# Side-chain substitutions in a minibinder against a Nocardiopsis DUF4312 protein

The surface covered by the binder on this Nocardiopsis DUF4312 family protein comprised one face of a helix and the strands beside it. Hydrophobic side chains formed its centre, while arginines, glutamines and acidic residues lined its edges.

Target sequence: MAAVELTVEVSGSGPTRERAFAAAMAQVQARVRDRVAGVPIRIEPRDIALVRATEERRTERFLGLFLPRTRSDFALVVSVTVHVTAFRLDDVEFAVSDEHLSPIQRLLHLR

Starting minibinder, 63 residues: DKGKSLPEKREIIKRLFSPFGTELFEKSAKFLGLDEKGTSEYASAYLDEVRKEMKRRGLKPNQ

Folding the sequences together gives this model.
Amino acid sequence: MAAVELTVEVSGSGPTRERAFAAAMAQVQARVRDRVAGVPIRIEPRDIALVRATEERRTERFLGLFLPRTRSDFALVVSVTVHVTAFRLDDVEFAVSDEHLSPIQRLLHLR
Amino acid sequence: DKGKSLPEKREIIKRLFSPFGTELFEKSAKFLGLDEKGTSEYASAYLDEVRKEMKRRGLKPNQ
């Protein structure tokens, strides 16, 4: 078992601040997997920090001059610090039999 | 998901996001300073975005 603390940056966008933030949070697991050897079995968020936040506003016209509406596109970049506990099968020594490699090795390493 | 209670949404998040459980969701909701109603709306958005990412990556969606 290996434990590491690391910081990843994720980004998200959407029509509301909350949706943009949710989109960023949905990326965190993939970012962690990119940085960690093995299979993450626990990821504990330690800190969240806003790195960049922008709002782009657009005025839309509907039916010509009627009903001007403001629409917003939010984009943000968030830094997330996590403590990751990962299982690395490469650090485990398997007993070799006359048959074949264990099913665990096939599940964790070959795919 | 909009018709589900916040506890039901939390349970779904726990199943979909196993290495995090609900911890990332809860910490991010606290970071945003959300009250109970806002947290419920955020949970729906969180689930939507997680499901979209899972589909993009070819993983099975959960209900």

Binder helix 2 lay against target Phe21, Met25 and Val28 and the strand from Arg42 to Ile48. Binder helix 3 followed the target helix from Arg19 to Ala26.

All structures and binding outcomes described here were computed by a predictive model, and none was measured experimentally. Each variant was made from, and compared with, the best design so far, termed the baseline. Its substitutions were carried forward only if it became the new baseline.

## The strand edge and the target helix

The combination of P19L, F20N, K27G and Y46R scored far below the starting design. No reliable binding pose was obtained. Binder Phe20 had rested among target Val28, Ile43, Pro45 and Val82, Pro19 and Lys27 along the strand, and Tyr46 on target Met25. Polar replacements for the aromatic rings and a helix-weakening glycine were all plausible causes.

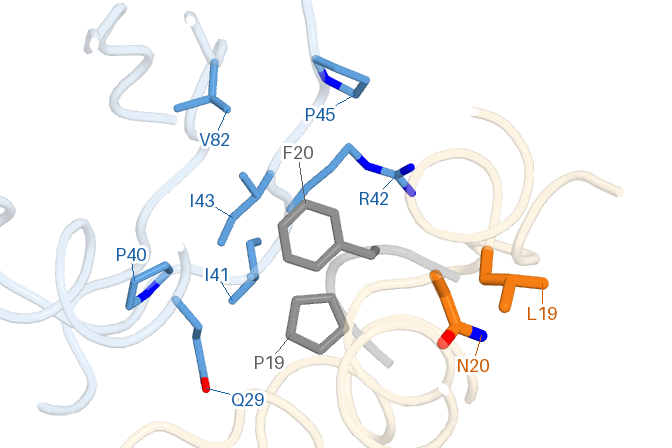
F20N and P19L near target Gln29, Ile41, Ile43 and Val82, with old side chains in gray, new ones in orange and target residues in blue. Only one of the repeated predictions is pictured each time, with dashes for its possible hydrogen bonds; some don't hold up in repeat predictions, and the text doesn't count them.

With L34F and E49D, predicted affinity was lower. Binder Phe34 gained packing against target Glu18 and Phe21. The shorter Asp49 hydrogen-bonded to the backbone of target Ala23, but the salt bridges from binder positions 48 and 49 to target Arg19 disappeared. Their loss may have outweighed the added packing.

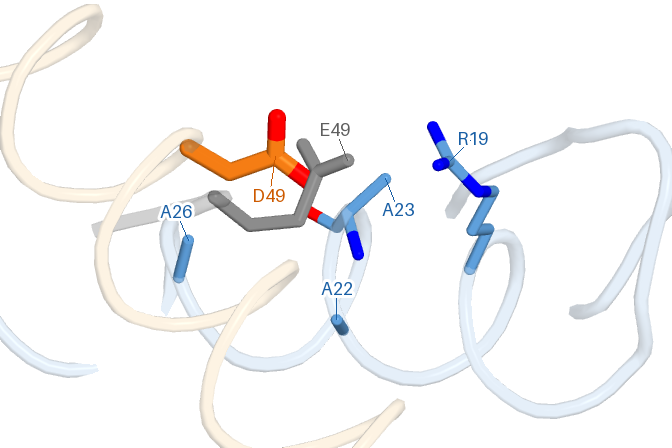
E49D beside target Arg19, Ala22, Ala23 and Ala26.

K27F with R57Q was predicted to be advantageous, and this variant became the baseline. Binder Phe27 kept the lysine's contacts with target Pro45, Arg46 and Ile48 and extended them to Asp47. Gln57, like the arginine before it, only grazed the target. A broad ring probably covered the strand better than a flexible lysine, although the substitutions were not tested separately.

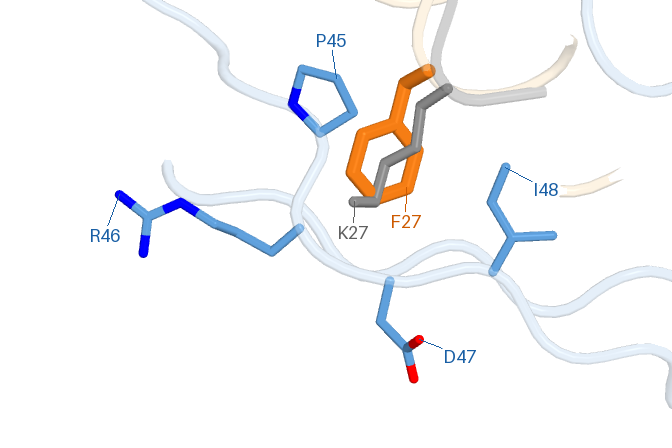
K27F against target Pro45, Arg46, Asp47 and Ile48.

Adding S18K and A45D raised predicted affinity, and both were carried forward. Where binder Ala45 had offered only packing, Asp45 formed a salt bridge with target Arg19, a plausible source of the gain. Lys18 gave up the serine's hydrogen bond to target Gln29, while binder Pro19 acquired a backbone hydrogen bond with target Ile43.

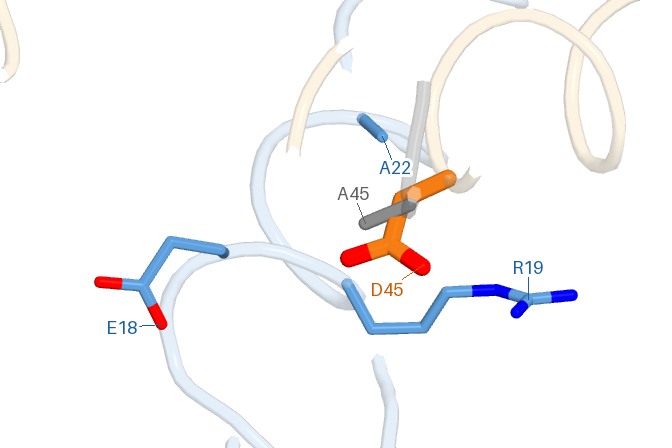
A45D beside target Glu18, Arg19 and Ala22.

## The polar rim and the aromatic contacts

The variant carrying R56H and Q57M scored below the baseline. In that baseline, binder Gln57 hydrogen-bonded to target Arg33, an interaction methionine did not reproduce. His56 also lost the arginine's marginal contact with target Gln27. These small peripheral changes offered only a tentative explanation.

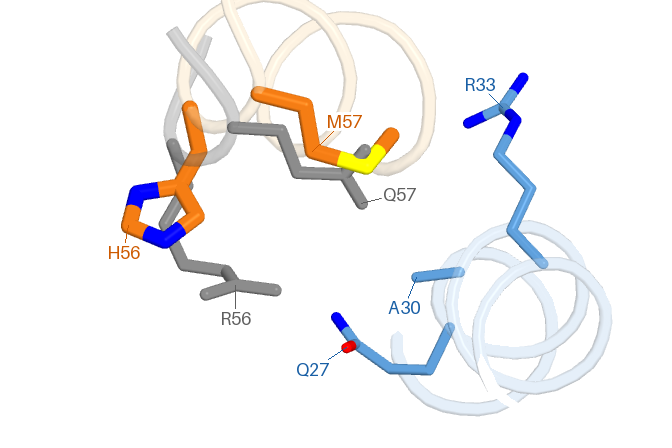
Q57M and R56H near target Gln27, Ala30 and Arg33.

F31H and D45L were together predicted to be tolerated, leaving the baseline in place. Binder His31 retained contact with target Ile48 but not Phe21. Leu45 lost the salt bridge to target Arg19 while packing against both that arginine and the adjacent Glu18. Contact with the aliphatic parts of these charged side chains may have offset the losses.

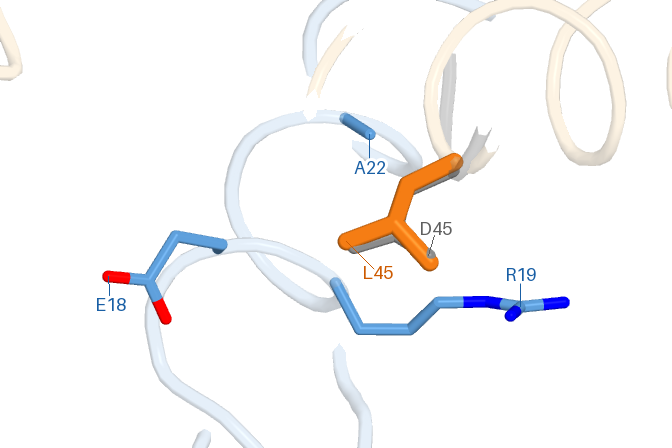
D45L beside target Glu18, Arg19 and Ala22.

F20G with Q57V scored about level with the baseline and was not retained. Removing the binder's Phe20 ring largely eliminated its packing on target Val28, Gln29 and Ile43, and Val57 could not hydrogen-bond to target Arg33. Binder Phe17 and Pro19 made new contacts with target Ala26 and Gln29, respectively, but these did not fully explain why so large a change cost so little.

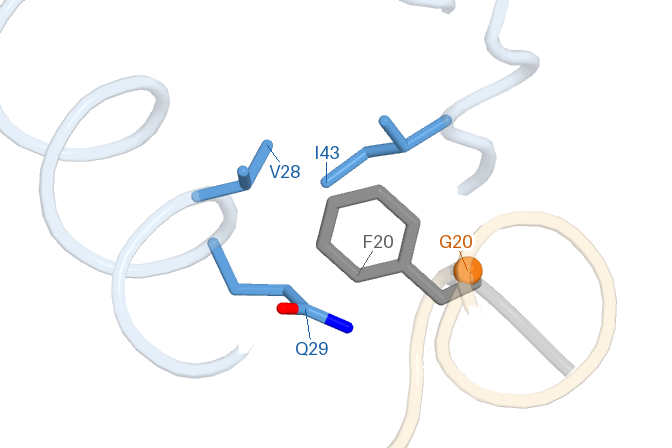
F20G near target Val28, Gln29 and Ile43.

## The face of the target helix

The predicted effect of S28A with E53M was strongly negative. The binder could no longer be placed with confidence. Its Ser28 had sat against target Phe21 and Met25, while Glu53 had packed on target Ala26 and hydrogen-bonded to target Gln27. Both substitutions removed polar groups, so greater hydrophobicity alone did not appear to suit this face.

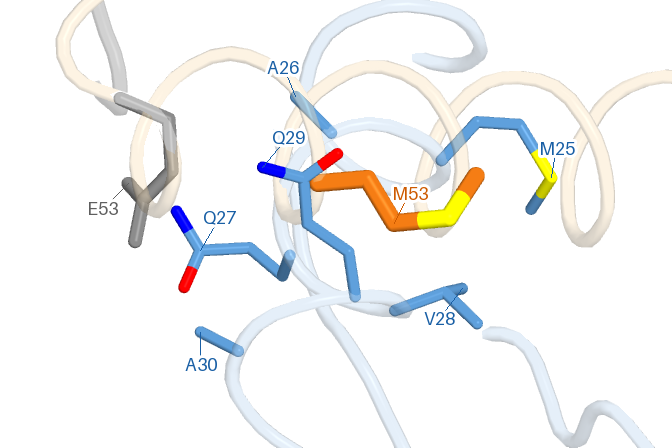
E53M, with the variant superimposed on the earlier pose, along target Met25 to Ala30.

Predicted affinity fell with G21Q and D45L. Binder Gln21 gained a hydrogen bond to target Gln29, but Pro19 lost its backbone bond and packing with target Ile43, and Leu45 again lacked the salt bridge to target Arg19. The earlier tolerance of D45L pointed towards G21Q or the combination, without isolating either.

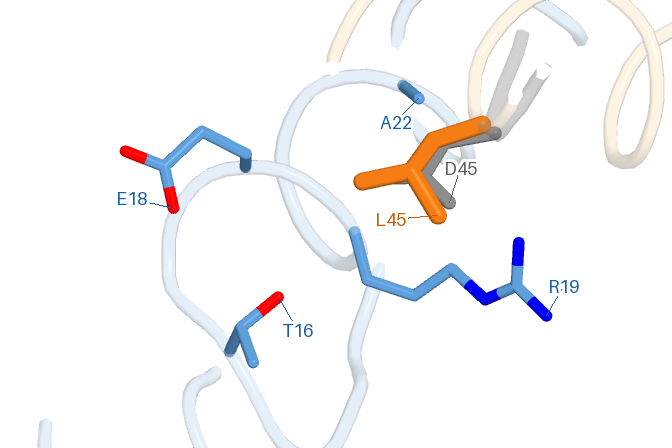
D45L among target Thr16, Glu18, Arg19 and Ala22.

L32I and E53D were predicted to be severely damaging. The binder shifted on the target, with Ile32 leaving target Phe21 and Asp53 making no stable contact. Although both substitutions were conservative, a β-branched side chain and a shorter acid may have fitted poorly, and both favor helices less than the residues they replaced.

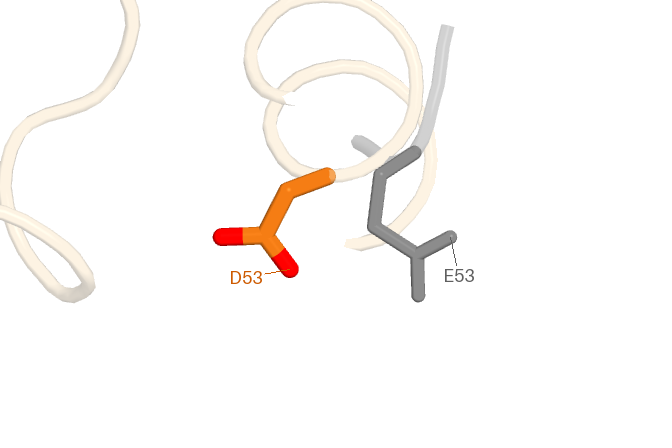
E53D, with the old binder superimposed on the new pose and no target residue near enough to be drawn.

## The hydrophobic centre and the adjoining strand

A variant combining F17Y, L24M, F27L and S28A scored below the baseline. Binder Tyr17 preserved the contact with target Gln29, and Met24 exchanged target Val28 for Pro45 and Val80. Leu27 no longer reached target Arg46, nor Ala28 target Met25. Thinner coverage of the strand and the hydrophobic centre was a likely contributor.

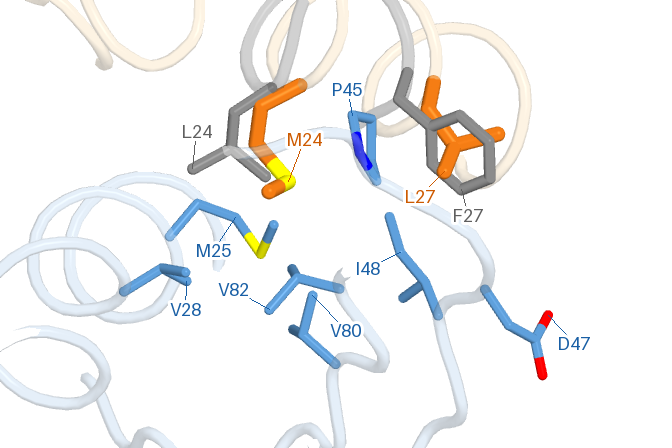
F27L and L24M among target Met25, Val28, Pro45, Ile48 and Val80.

With F20S, E23A, L34M and Y42L, predicted affinity was far lower, and no dependable pose emerged. The substitutions removed the binder's Phe20 ring, the carboxylate that had paired with target Arg42, and the tyrosine that had covered target Phe21 and Ala22. The F20G variant had tolerated losing both that ring and that salt bridge, which suggested a role for Y42L or for the accumulated losses.

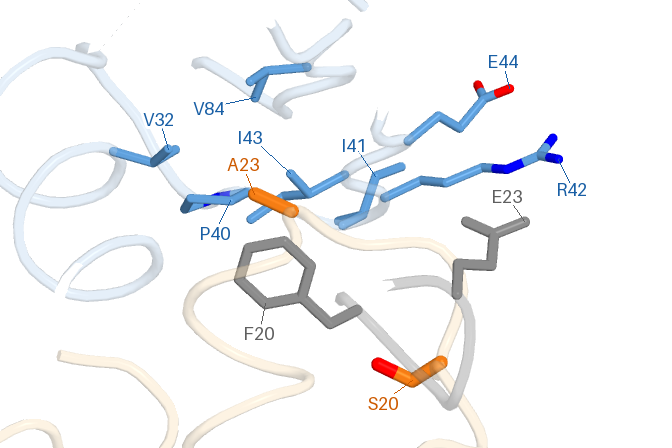
F20S and E23A, with the variant superimposed on the earlier pose, near target Ile41, Arg42, Ile43 and Glu44.

F27I with Y42W had a negative predicted effect. Binder Ile27 held target Pro45 and Ile48 but missed the intervening Arg46 and Asp47. Trp42 added packing and a hydrogen bond to the backbone of target Glu18, yet binder Ser28 lost target Met25, and Glu53 lost target Ala26 and Gln27. Reduced strand coverage or displacement by the larger indole could have been responsible.

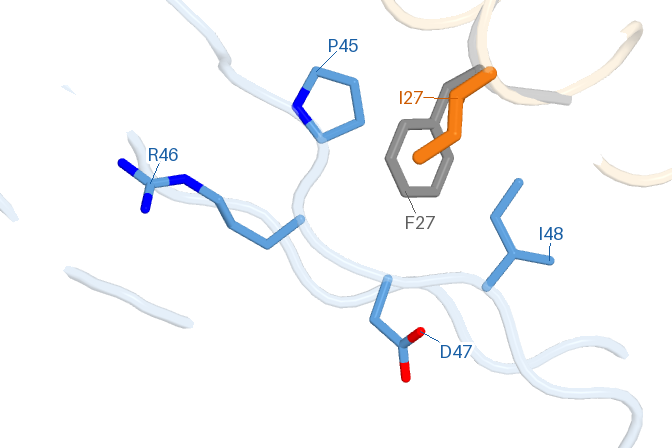
F27I against target Pro45, Arg46, Asp47 and Ile48.

Together, F27K, L32M, D48E and M54R scored far below the baseline. Binder Lys27 covered less of the strand than phenylalanine had, whereas Met32 still reached target Phe21. Neither Glu48 nor Glu49 of the binder now formed a salt bridge with target Arg19, and Arg54 found no lasting partner. The interface thus appeared to be weakened on both sides of its centre.

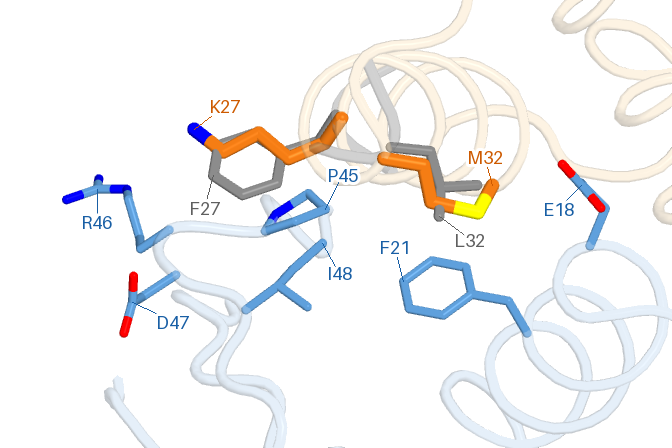
F27K and L32M near target Glu18, Phe21 and the strand from Pro45 to Ile48.

F17W, Y46L, D48V and E49L were predicted to be highly damaging. The pose changed, and none of the new side chains kept a stable target contact. Binder Tyr46 had packed on target Met25, and Asp48 and Glu49 had paired with target Arg19. Aliphatic replacements could not supply that charge complementarity, which may have helped to position helix 3.

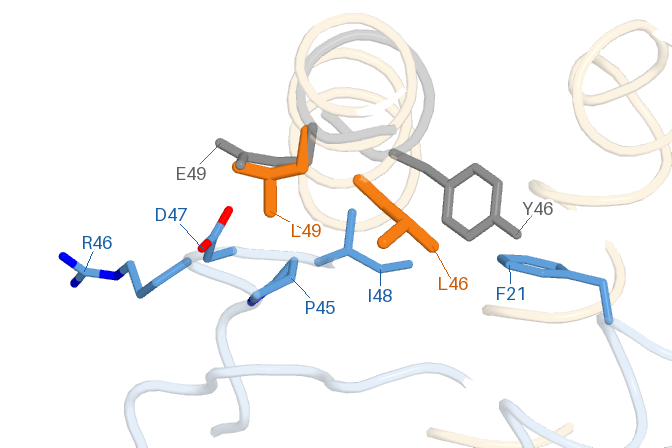
E49L and Y46L, with the old binder superimposed on the new pose, near target Phe21 and Pro45 to Ile48.

## Target Gln29 and the flanking arginines

E23D with Q57A lowered predicted affinity. Binder Asp23 kept both the salt bridge to target Arg42 and the packing on target Pro45, while Ala57 lost the hydrogen bond to target Arg33. Since the Q57V variant had lost the same bond without evident cost, the contacts did not clearly explain this result.

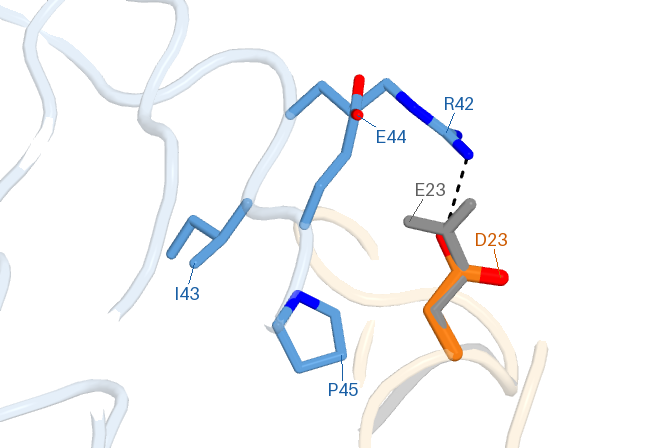
E23D beside target Arg42, Ile43, Glu44 and Pro45.

The variant with K18S, G21R, S44D and L47I scored above the baseline and replaced it. The restored binder Ser18 hydrogen-bonded to target Gln29, and binder Arg21 packed against the same residue. Phe20 regained target Pro45 and Val82, although Pro19 lost its hold on target Ile43. Binder Asp44 and Ile47 made no persistent target contact. Better seating of the start of helix 2 was a reasonable interpretation, but no single substitution could be credited.

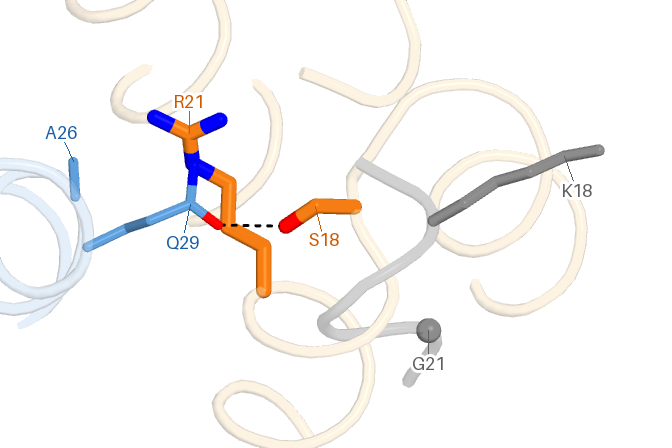
G21R and K18S, with the old binder superimposed on the new pose, near target Ala26 and Gln29.

For R21F, E23R, D45T and E49D, the predicted effect was strongly negative. Binder Phe21 packed on target Ala26 and Gln29, but Arg23 placed a positive charge beside target Arg42, where there had been a salt bridge. Binder positions 45, 48 and 49 all lost their salt bridges to target Arg19. Poorer charge matching at both arginines was the most likely explanation.

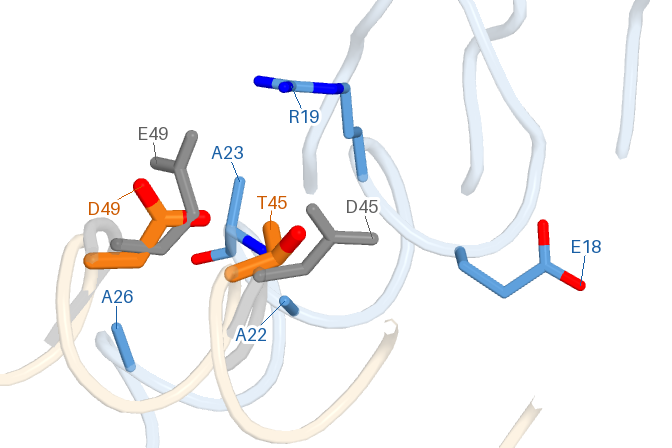
E49D and D45T near target Glu18, Arg19, Ala22, Ala23 and Ala26.

## The interface as a whole

The best design was the variant produced by K18S, G21R, S44D and L47I. It differed from the starting binder by G21R, K27F, S44D, A45D, L47I and R57Q, and its predicted affinity was far higher, with a confidently modelled interface.

Final sequence: DKGKSLPEKREIIKRLFSPFRTELFEFSAKFLGLDEKGTSEYADDYIDEVRKEMKRQGLKPNQ

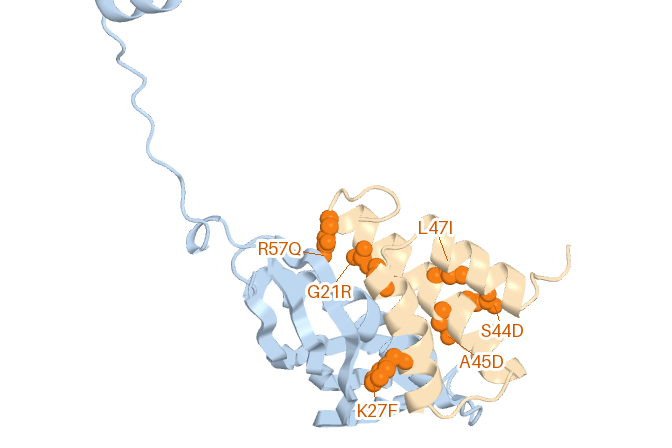
The final complex, with the target in pale blue, the binder in pale orange and side chains that differ from the start as orange spheres.

The predictions favored a largely hydrophobic centre flanked by acidic residues. At binder position 27, phenylalanine covered the target strand from Pro45 to Ile48, and every variant replacing it with leucine, isoleucine or lysine scored lower. Binder Leu24, Ser28, Leu32, Tyr42 and Tyr46 covered the patch around target Phe21 and Met25. At the edges, the favored arrangement set binder Asp45, Asp48 and Glu49 around target Arg19, Glu23 against target Arg42, Glu53 over target Ala26, and Ser18 and Arg21 beside target Gln29.

Binder positions 20, 31, 45 and 57 each accepted a replacement in at least one combination. The predictions disfavored variants that shortened the binder's glutamates at 23, 49 or 53, stripped several salt bridges from target Arg19, put a positive charge against target Arg42, or replaced binder Tyr42 or Tyr46. Because every variant carried several substitutions, these preferences remained inferences from combinations.